# Fitting a minibinder to the acetolactate synthase small subunit

This site on the small subunit of acetolactate synthase poses a mixed chemical problem. A largely hydrophobic helix face lies beside the edge of a beta sheet, with polar loops around them. A partner has to cover greasy surface while replacing the hydrogen bonds that polar groups would otherwise make with water.

The target sequence: MKHTLSVLVEDEAGVLTRIAGLFARRGFNIESLAVGSAEQGDVSRITMVVPGDENTIEQLTKQLYKLVNVIKVQDITETPCVERELMLVKVSANAPNRAEVIELAQVFRARIVDISEDTVTIEVVGDPGKMVAILQMLAKFGIKEVARTGKIALVRESGVNTEYLKSLESKF

The starting 78-residue binder: MSKGKKIRVTVVLFFDSDDEETKKKFEELKKKAEELIEKANKEGNKKAAFEFIEQMFQMYEEFKKKNGNNLFLSILIQ

The two are predicted to dock like this:
Amino acid sequence: MKHTLSVLVEDEAGVLTRIAGLFARRGFNIESLAVGSAEQGDVSRITMVVPGDENTIEQLTKQLYKLVNVIKVQDITETPCVERELMLVKVSANAPNRAEVIELAQVFRARIVDISEDTVTIEVVGDPGKMVAILQMLAKFGIKEVARTGKIALVRESGVNTEYLKSLESKF
Amino acid sequence: MSKGKKIRVTVVLFFDSDDEETKKKFEELKKKAEELIEKANKEGNKKAAFEFIEQMFQMYEEFKKKNGNNLFLSILIQ
């Protein structure tokens, strides 16, 4: 089972390093980490994907909160989120196959970002399911290189009632 | 093509700046990261991956403190 955690930390020396040390000492498995500045300039957000059961996540959360400058830890696994990952895929695309590779990219709403004599490089943005699906379809051509960021996520405004928004539109 | 339990790390770094000196420091950061990636993937085990994360986080913190808040770091462990 995979858990998605959103962790807010203050930008101070040693905070992220202590988080990394926690992973090493406790043996938590980690699939991906993405960190960048949050909405406040002195705060960073870490989106991490952690394989484990509910007990594993409870322990990790407790340990994270013991660290100085950890502001907030949210397990957003079951929460409606907007999730995105960026992937670059370099695919063999000789003259007979190039058009088919380009058509697959278009079907997935991906972008062609580089072309050479015998390769096409595709930029894919989307959820993890999209990444798996496009890689499976491209496999027959020969995947030469893959670079993936891992996902980032923000909680959806789940309290927003789409029925209310529709009623506002009808008043105009 | 996976041949067992060999662990691979992948890193994305992004930084945006108008300052040429700062852009140069980002290129130095990328070169250091490439060396660490090669070392970690040569070892290919969980211990090396955790050491890699720790080193990258240290570099991230140091770079951000000196050069600005626009740094993004992503690590994928497969």

The binder presents its second helix to the target's helix face and pairs its second strand with the sheet edge. Each design below changes the current lead, the best design so far, and is compared with it. All structures are models, and every gain, loss or tie in binding comes from computation, not measurement.

## The paired strand and the helix beside it

Ser74, in the binder's second strand, packs against the target's Ala34 and Thr149 and hydrogen bonds to the backbone of Leu33 and Thr149. Would S74G be expected to raise or lower binding? Raise it, most likely, and this design becomes the current lead. Glycine only grazes those residues, but the binder's Phe57 now reaches target Val35, and Phe72 trades target Ile152 for Thr149. Removing the side chain may let the surfaces settle together more comfortably.

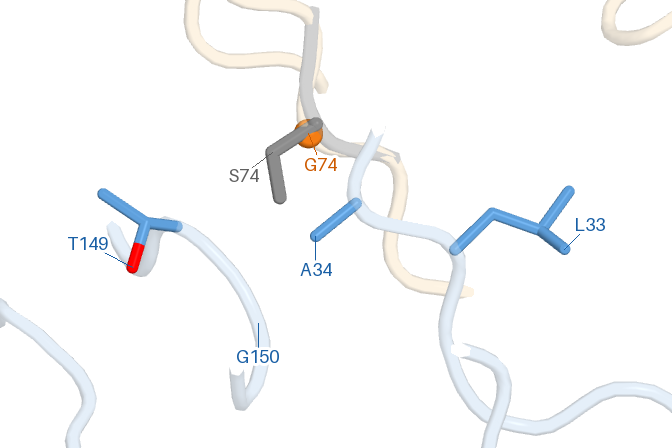
S74G beside target Leu33, Ala34 and Thr149, with the old side chain gray, the new one orange and target residues blue. In every panel, a dashed line is a polar contact in that particular model; only those that persist from model to model count as bonds in the text.

The binder's Glu61 hydrogen bonds to the backbone of Gly14, Val15 and Leu16, where a target helix begins. Is E61D a predicted gain-of-binding variant? No, it loses binding in the model. Aspartate touches Leu16 but makes none of those bonds. The first turn of a helix has free NH groups that welcome a carboxylate, and a side chain one carbon shorter probably cannot reach them.

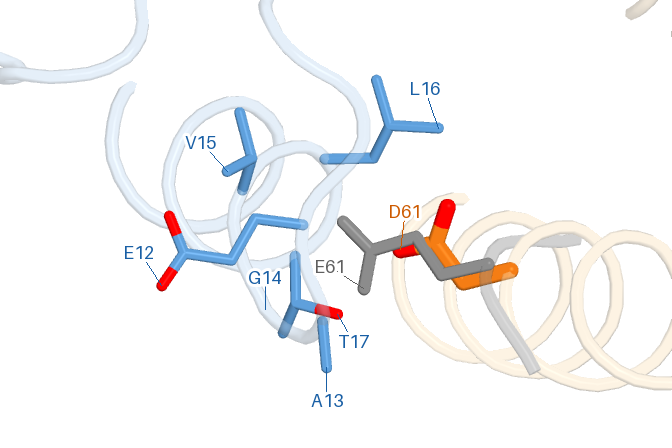
E61D near target Gly14, Val15, Leu16 and Thr17.

Phe14, in the binder's first strand, rests on target Thr149, while helical Tyr60 covers target Leu16 and Val35 and hydrogen bonds to Ser44. Can we order F14T with Y60N and expect to keep binding? No, predicted binding drops sharply, and no reliable bound structure emerges. Replacing aromatic rings with small polar groups could cost both interface packing and fold stability, but we cannot tell which substitution matters more.

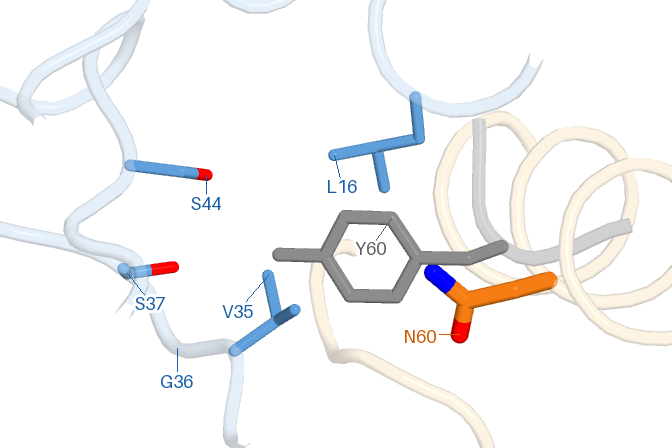
Y60N with target Leu16, Val35 and Ser44.

## The rim of the interface

The binder's Gln58 just brushes target Thr17. Its Ile77 packs on target Ile30 and pairs backbones with Glu31. Is predicted binding diminished by Q58H with I77V? No, it is about the same, and the current lead stays. Histidine remains peripheral, and valine keeps the backbone pairing while losing Ile30, which suggests that this bit of packing is dispensable.

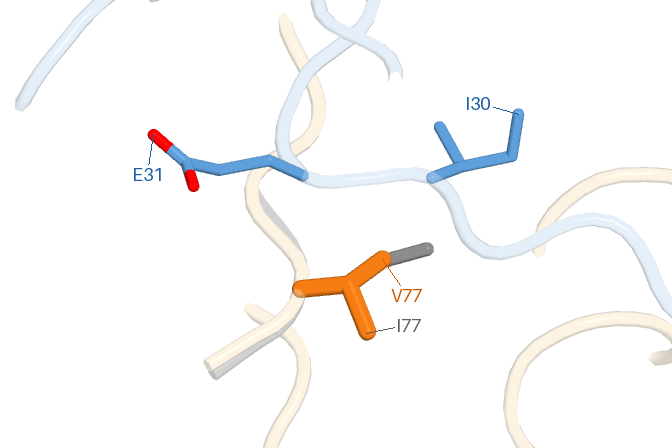
I77V next to target Ile30 and Glu31.

In a binder loop, Asn69 bonds through its backbone to target Ser37 and also hydrogen bonds to the backbone of Gly41. Is N69Q a stronger predicted binder than the current lead? No, it is equivalent and is not kept. The longer amide retains the Ser37 bond and loses the one to Gly41, which apparently adds little.

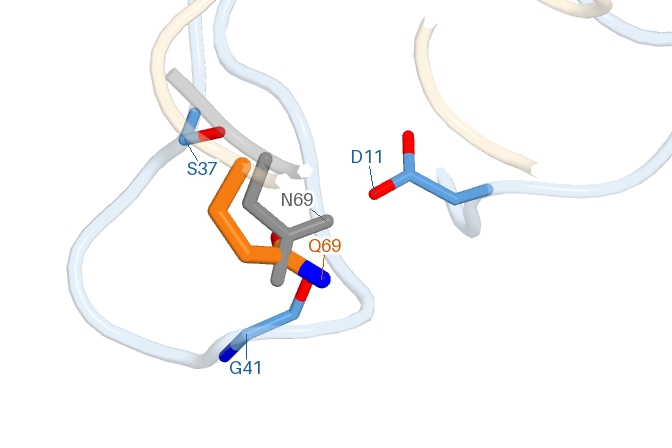
N69Q among target Asp11, Ser37 and Gly41.

## The hydrophobic patch and its borders

The binder's Phe57 lies across target Leu16, Ala20, Leu33 and Val35, a helical turn from Glu61 and its bonds to the start of the target helix. Would F57V with E61Y be expected to raise or lower binding? Lower it, by a wide margin. Valine touches only Leu16, and the binder's Ile53 loses target Leu33. Tyrosine lies along target Asp11, Glu12 and Ala13, bonding to the Ala13 backbone instead. Losing the carboxylate is a plausible cause, given E61D, though the two substitutions are not separated here.

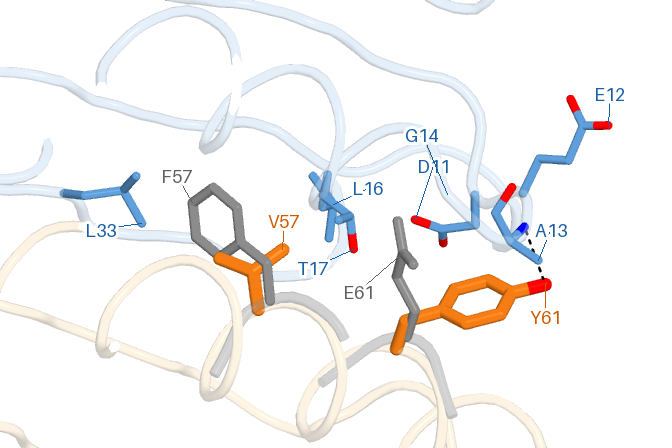
F57V and E61Y with target Asp11, Glu12, Ala13, Leu16 and Leu33.

Leu73, in the binder's second strand, pairs its backbone with target Val35. Does L73K count as a predicted gain of binding? No, it is a large loss, with no trustworthy placement on the target. Lysine offers the same backbone groups, so its side chain is the suspect: a charge may be poorly tolerated beside the hydrophobic patch or within the binder's own core.

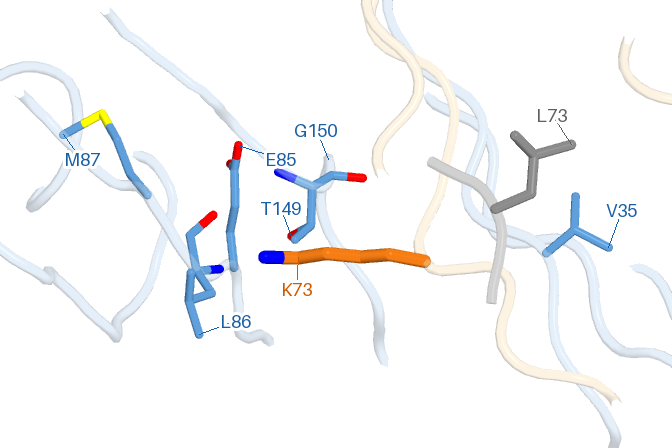
L73K overlaid on the earlier design's pose, near target Val35, Leu86 and Thr149.

Can we order F57A, removing the binder's ring from target Leu16, Ala20, Leu33 and Val35, without expecting to lose binding? Yes, predicted binding holds steady, though the current lead stays. Alanine touches Leu16 and Thr17, and the helix contacts rearrange: the binder's Ile53 moves from target Leu33 to Ala20, Glu54 forms a salt bridge with target Arg25, and the backbone of Gln58 bonds to target Thr17. These gains may offset the missing ring. They also caution against blaming the earlier F57V and E61Y result on a smaller residue 57 alone.

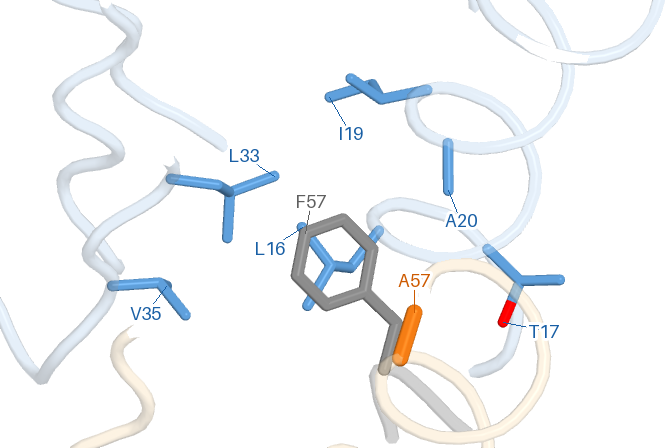
F57A facing target Leu16, Thr17, Ala20, Leu33 and Val35.

One turn beyond Glu61 and its bonds to the target backbone, the binder's Lys64 forms a salt bridge with target Asp11 and hydrogen bonds to Ser37 and Ser44. Is modelled binding diminished by E61S with K64D? Yes, greatly, and the complex has no dependable structure. Serine is probably too short to cap the target helix, while aspartate would put a negative charge near Asp11. Either could contribute.

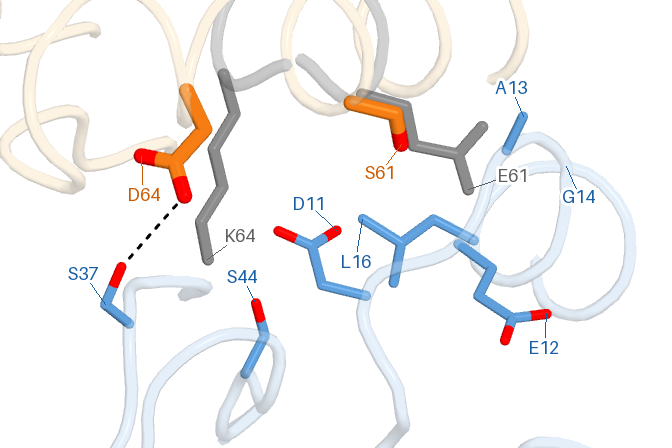
E61S and K64D with target Asp11, Gly14, Leu16, Ser37 and Ser44.

## Along the sheet edge

The binder's Leu73 meets target Val35 backbone to backbone. Is L73I a stronger predicted binder? No, it is on a par with the current lead and is not carried forward. The pairing survives, the binder's Tyr60 adds packing on target Gly36 and Ser44, and Phe72 regains target Ile152. Unlike lysine, isoleucine preserves the aliphatic character that this position seems to prefer.

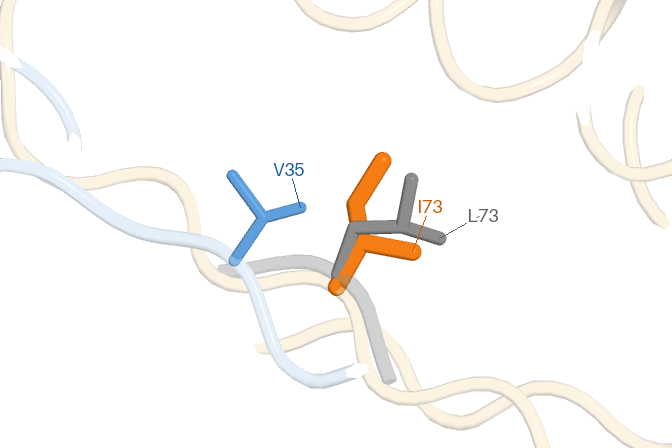
L73I opposite target Val35.

Binder Asn69 bonds to target Ser37 and Gly41, just ahead of the pairing between Leu73 and target Val35. Should N69E with L73Q raise or lower predicted binding? Lower it substantially, leaving no convincing bound pose. A polar residue at 73 would fit the lysine result, but the new glutamate could also be repelled by target Asp11.

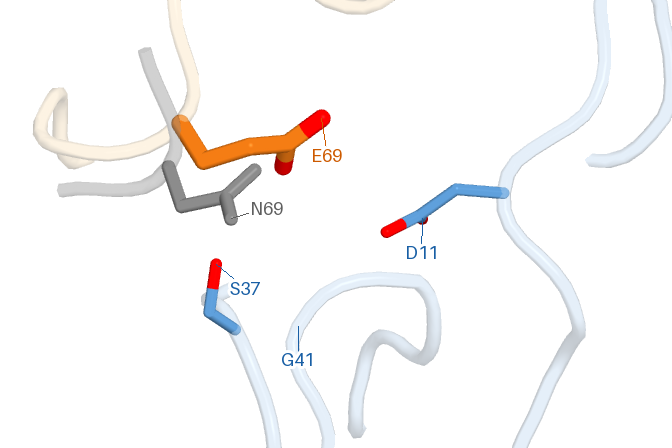
N69E superimposed on the earlier design's pose, with target Asp11, Ser37 and Gly41.

The binder's Phe72 packs on target Ala34, Val35 and Thr149, while Leu73 pairs with Val35. Is F72L with L73F a gain-of-binding variant in the model? No, it loses binding. Phe73 keeps the pairing and adds packing on Val35, but Leu72 touches only Gly36, and the binder's Asn69 loses its bond to target Ser37. Moving the ring one place along a strand puts it on the opposite face, so it probably cannot cover the same surface.

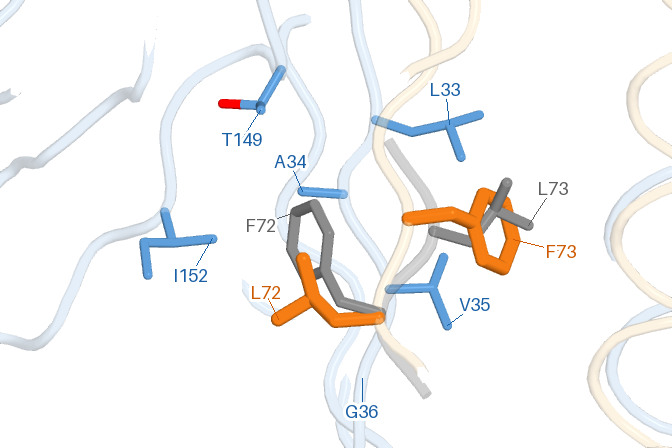
F72L and L73F along target Ala34, Val35, Gly36 and Thr149.

Besides Phe72 on target Ala34, Val35 and Thr149, this binder strand carries Leu76, which rests on target Ser32 and Arg148. Can we order F72H with L76P and expect binding to last? No, the predicted drop is large. Histidine barely reaches the target, and proline keeps only Arg148. Proline lacks a backbone NH and tends to distort strands, while histidine is more polar than phenylalanine, so both are plausible causes.

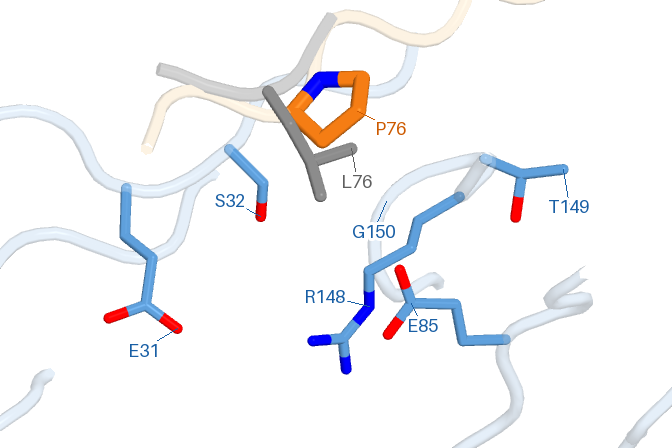
L76P with target Ser32, Arg148 and Thr149.

## Across the helix, loop and strands

The binder's Phe57 sits among target Leu16, Ala20, Leu33 and Val35. Is predicted binding diminished by F57Y, which adds just a hydroxyl? Yes, severely. Of those partners, tyrosine keeps only Leu16. Since alanine is tolerated, lost packing alone is an unlikely explanation. More probably, this greasy pocket has neither room nor a hydrogen-bond partner for the hydroxyl.

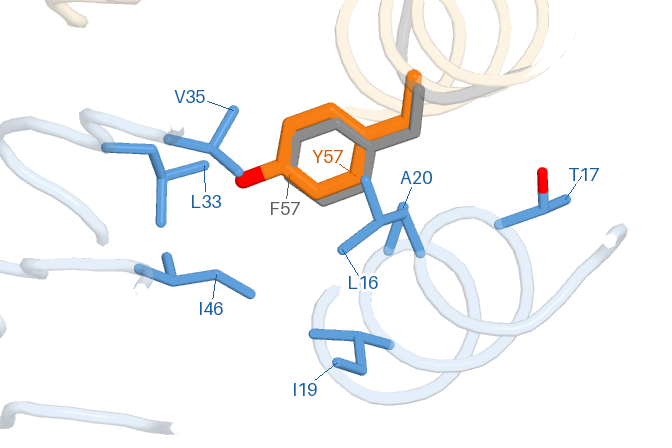
F57Y amid target Leu16, Ala20, Leu33 and Val35.

With binder Phe57 on that same patch and Ile77 against target Ile30 and Glu31, is F57Y with I77K predicted to be stronger than the current lead? No, much weaker, and its position on the target is uncertain. F57Y causes a large predicted loss by itself, so we learn little about lysine at 77 except that it offers no rescue.

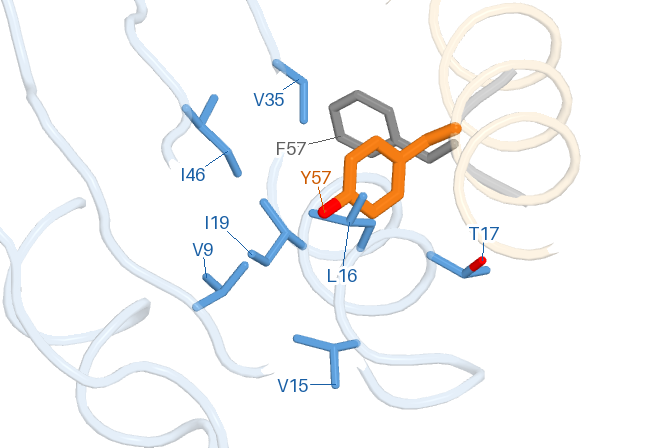
F57Y laid over the earlier design's pose, near target Val15, Leu16, Ile19 and Val35.

Leu71, in the loop before the binder's second strand, only skims target Val35, Gly36 and Ser37. Would L71D be expected to raise or lower binding? Lower it, and steeply. Aspartate skims the same residues, so local contacts do not explain the result. Elsewhere, binder Glu54, Glu61 and Asn69 lose touch with target Thr17, Ala13 and Gly41, respectively. Perhaps leucine supports the loop's shape in a way that a charged residue cannot.

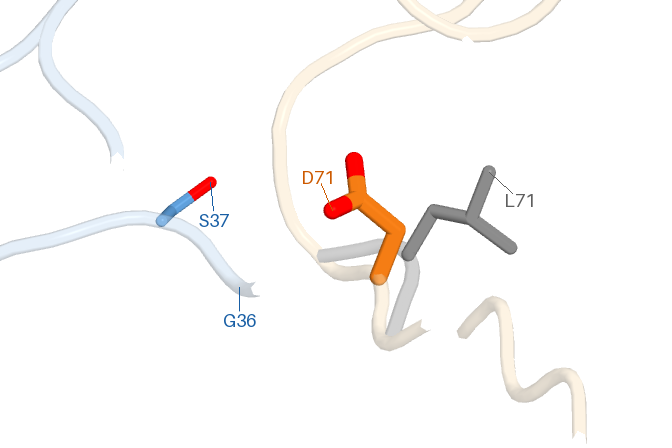
L71D beside target Gly36 and Ser37.

Thr10, in the binder's first strand, has no consistent target contact, and Leu76 packs on target Ser32 and Arg148. Is T10N with L76V a predicted gain-of-binding variant? Yes, it gains binding and becomes the current lead. Asparagine grazes target Val146, valine keeps Arg148, and the binder's Ile75 now packs on target Leu33. Valine favors strand geometry, unlike the proline tried there, and may improve the fit, but neither substitution is tested alone.

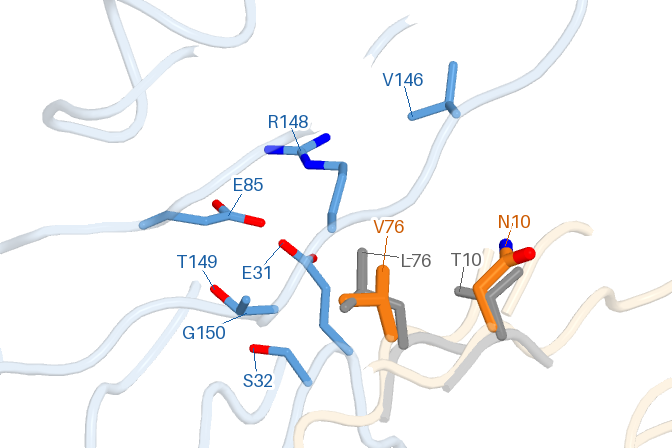
T10N and L76V with target Ser32, Val146 and Arg148.

## What this target wants

The best design overall carries S74G, T10N and L76V. It is predicted to bind better than the start, with a confidently modelled interface.

Its sequence: MSKGKKIRVNVVLFFDSDDEETKKKFEELKKKAEELIEKANKEGNKKAAFEFIEQMFQMYEEFKKKNGNNLFLGIVIQ

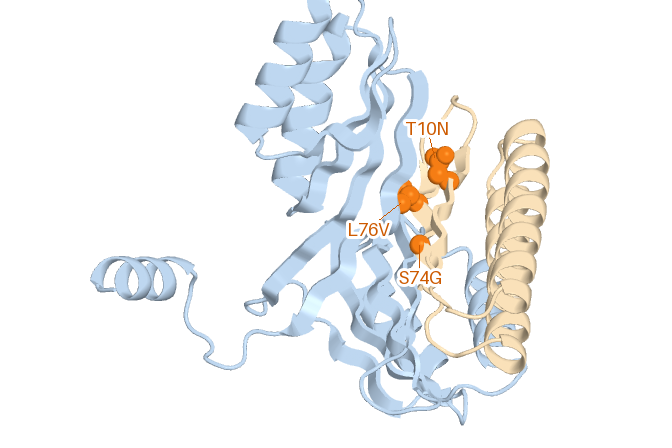
The final complex, with the target pale blue, the binder pale orange and side chains that differ from the start as orange spheres.

The predictions favor a binder strand whose residues 73, 75 and 77 pair backbones with target Val35, Leu33 and Glu31. Along it, they favor glycine at 74, an aliphatic residue at 73 and, on evidence from combined substitutions, phenylalanine at 72 and valine at 76 alongside Asn10. The binder's Val12 and Phe14 add packing around target Thr149.

On the binder's helix, they favor glutamate at 61, long enough to reach the backbone of target Gly14 through Leu16. Position 57 accepts phenylalanine or alanine against the hydrophobic patch. Tyr60 over target Leu16 and Val35, and Lys64 opposite target Asp11, look worth keeping, though neither is changed alone. Binder positions 58, 69 and 77 tolerate the conservative changes tried.

The clearest things to avoid are a shorter acid at 61, tyrosine at 57, aspartate at 71 and lysine at 73, with proline at 76 also suspect. In these models, polar groups belong where the target offers a partner within reach, and even a side chain that hardly touches the target may need to stay hydrophobic.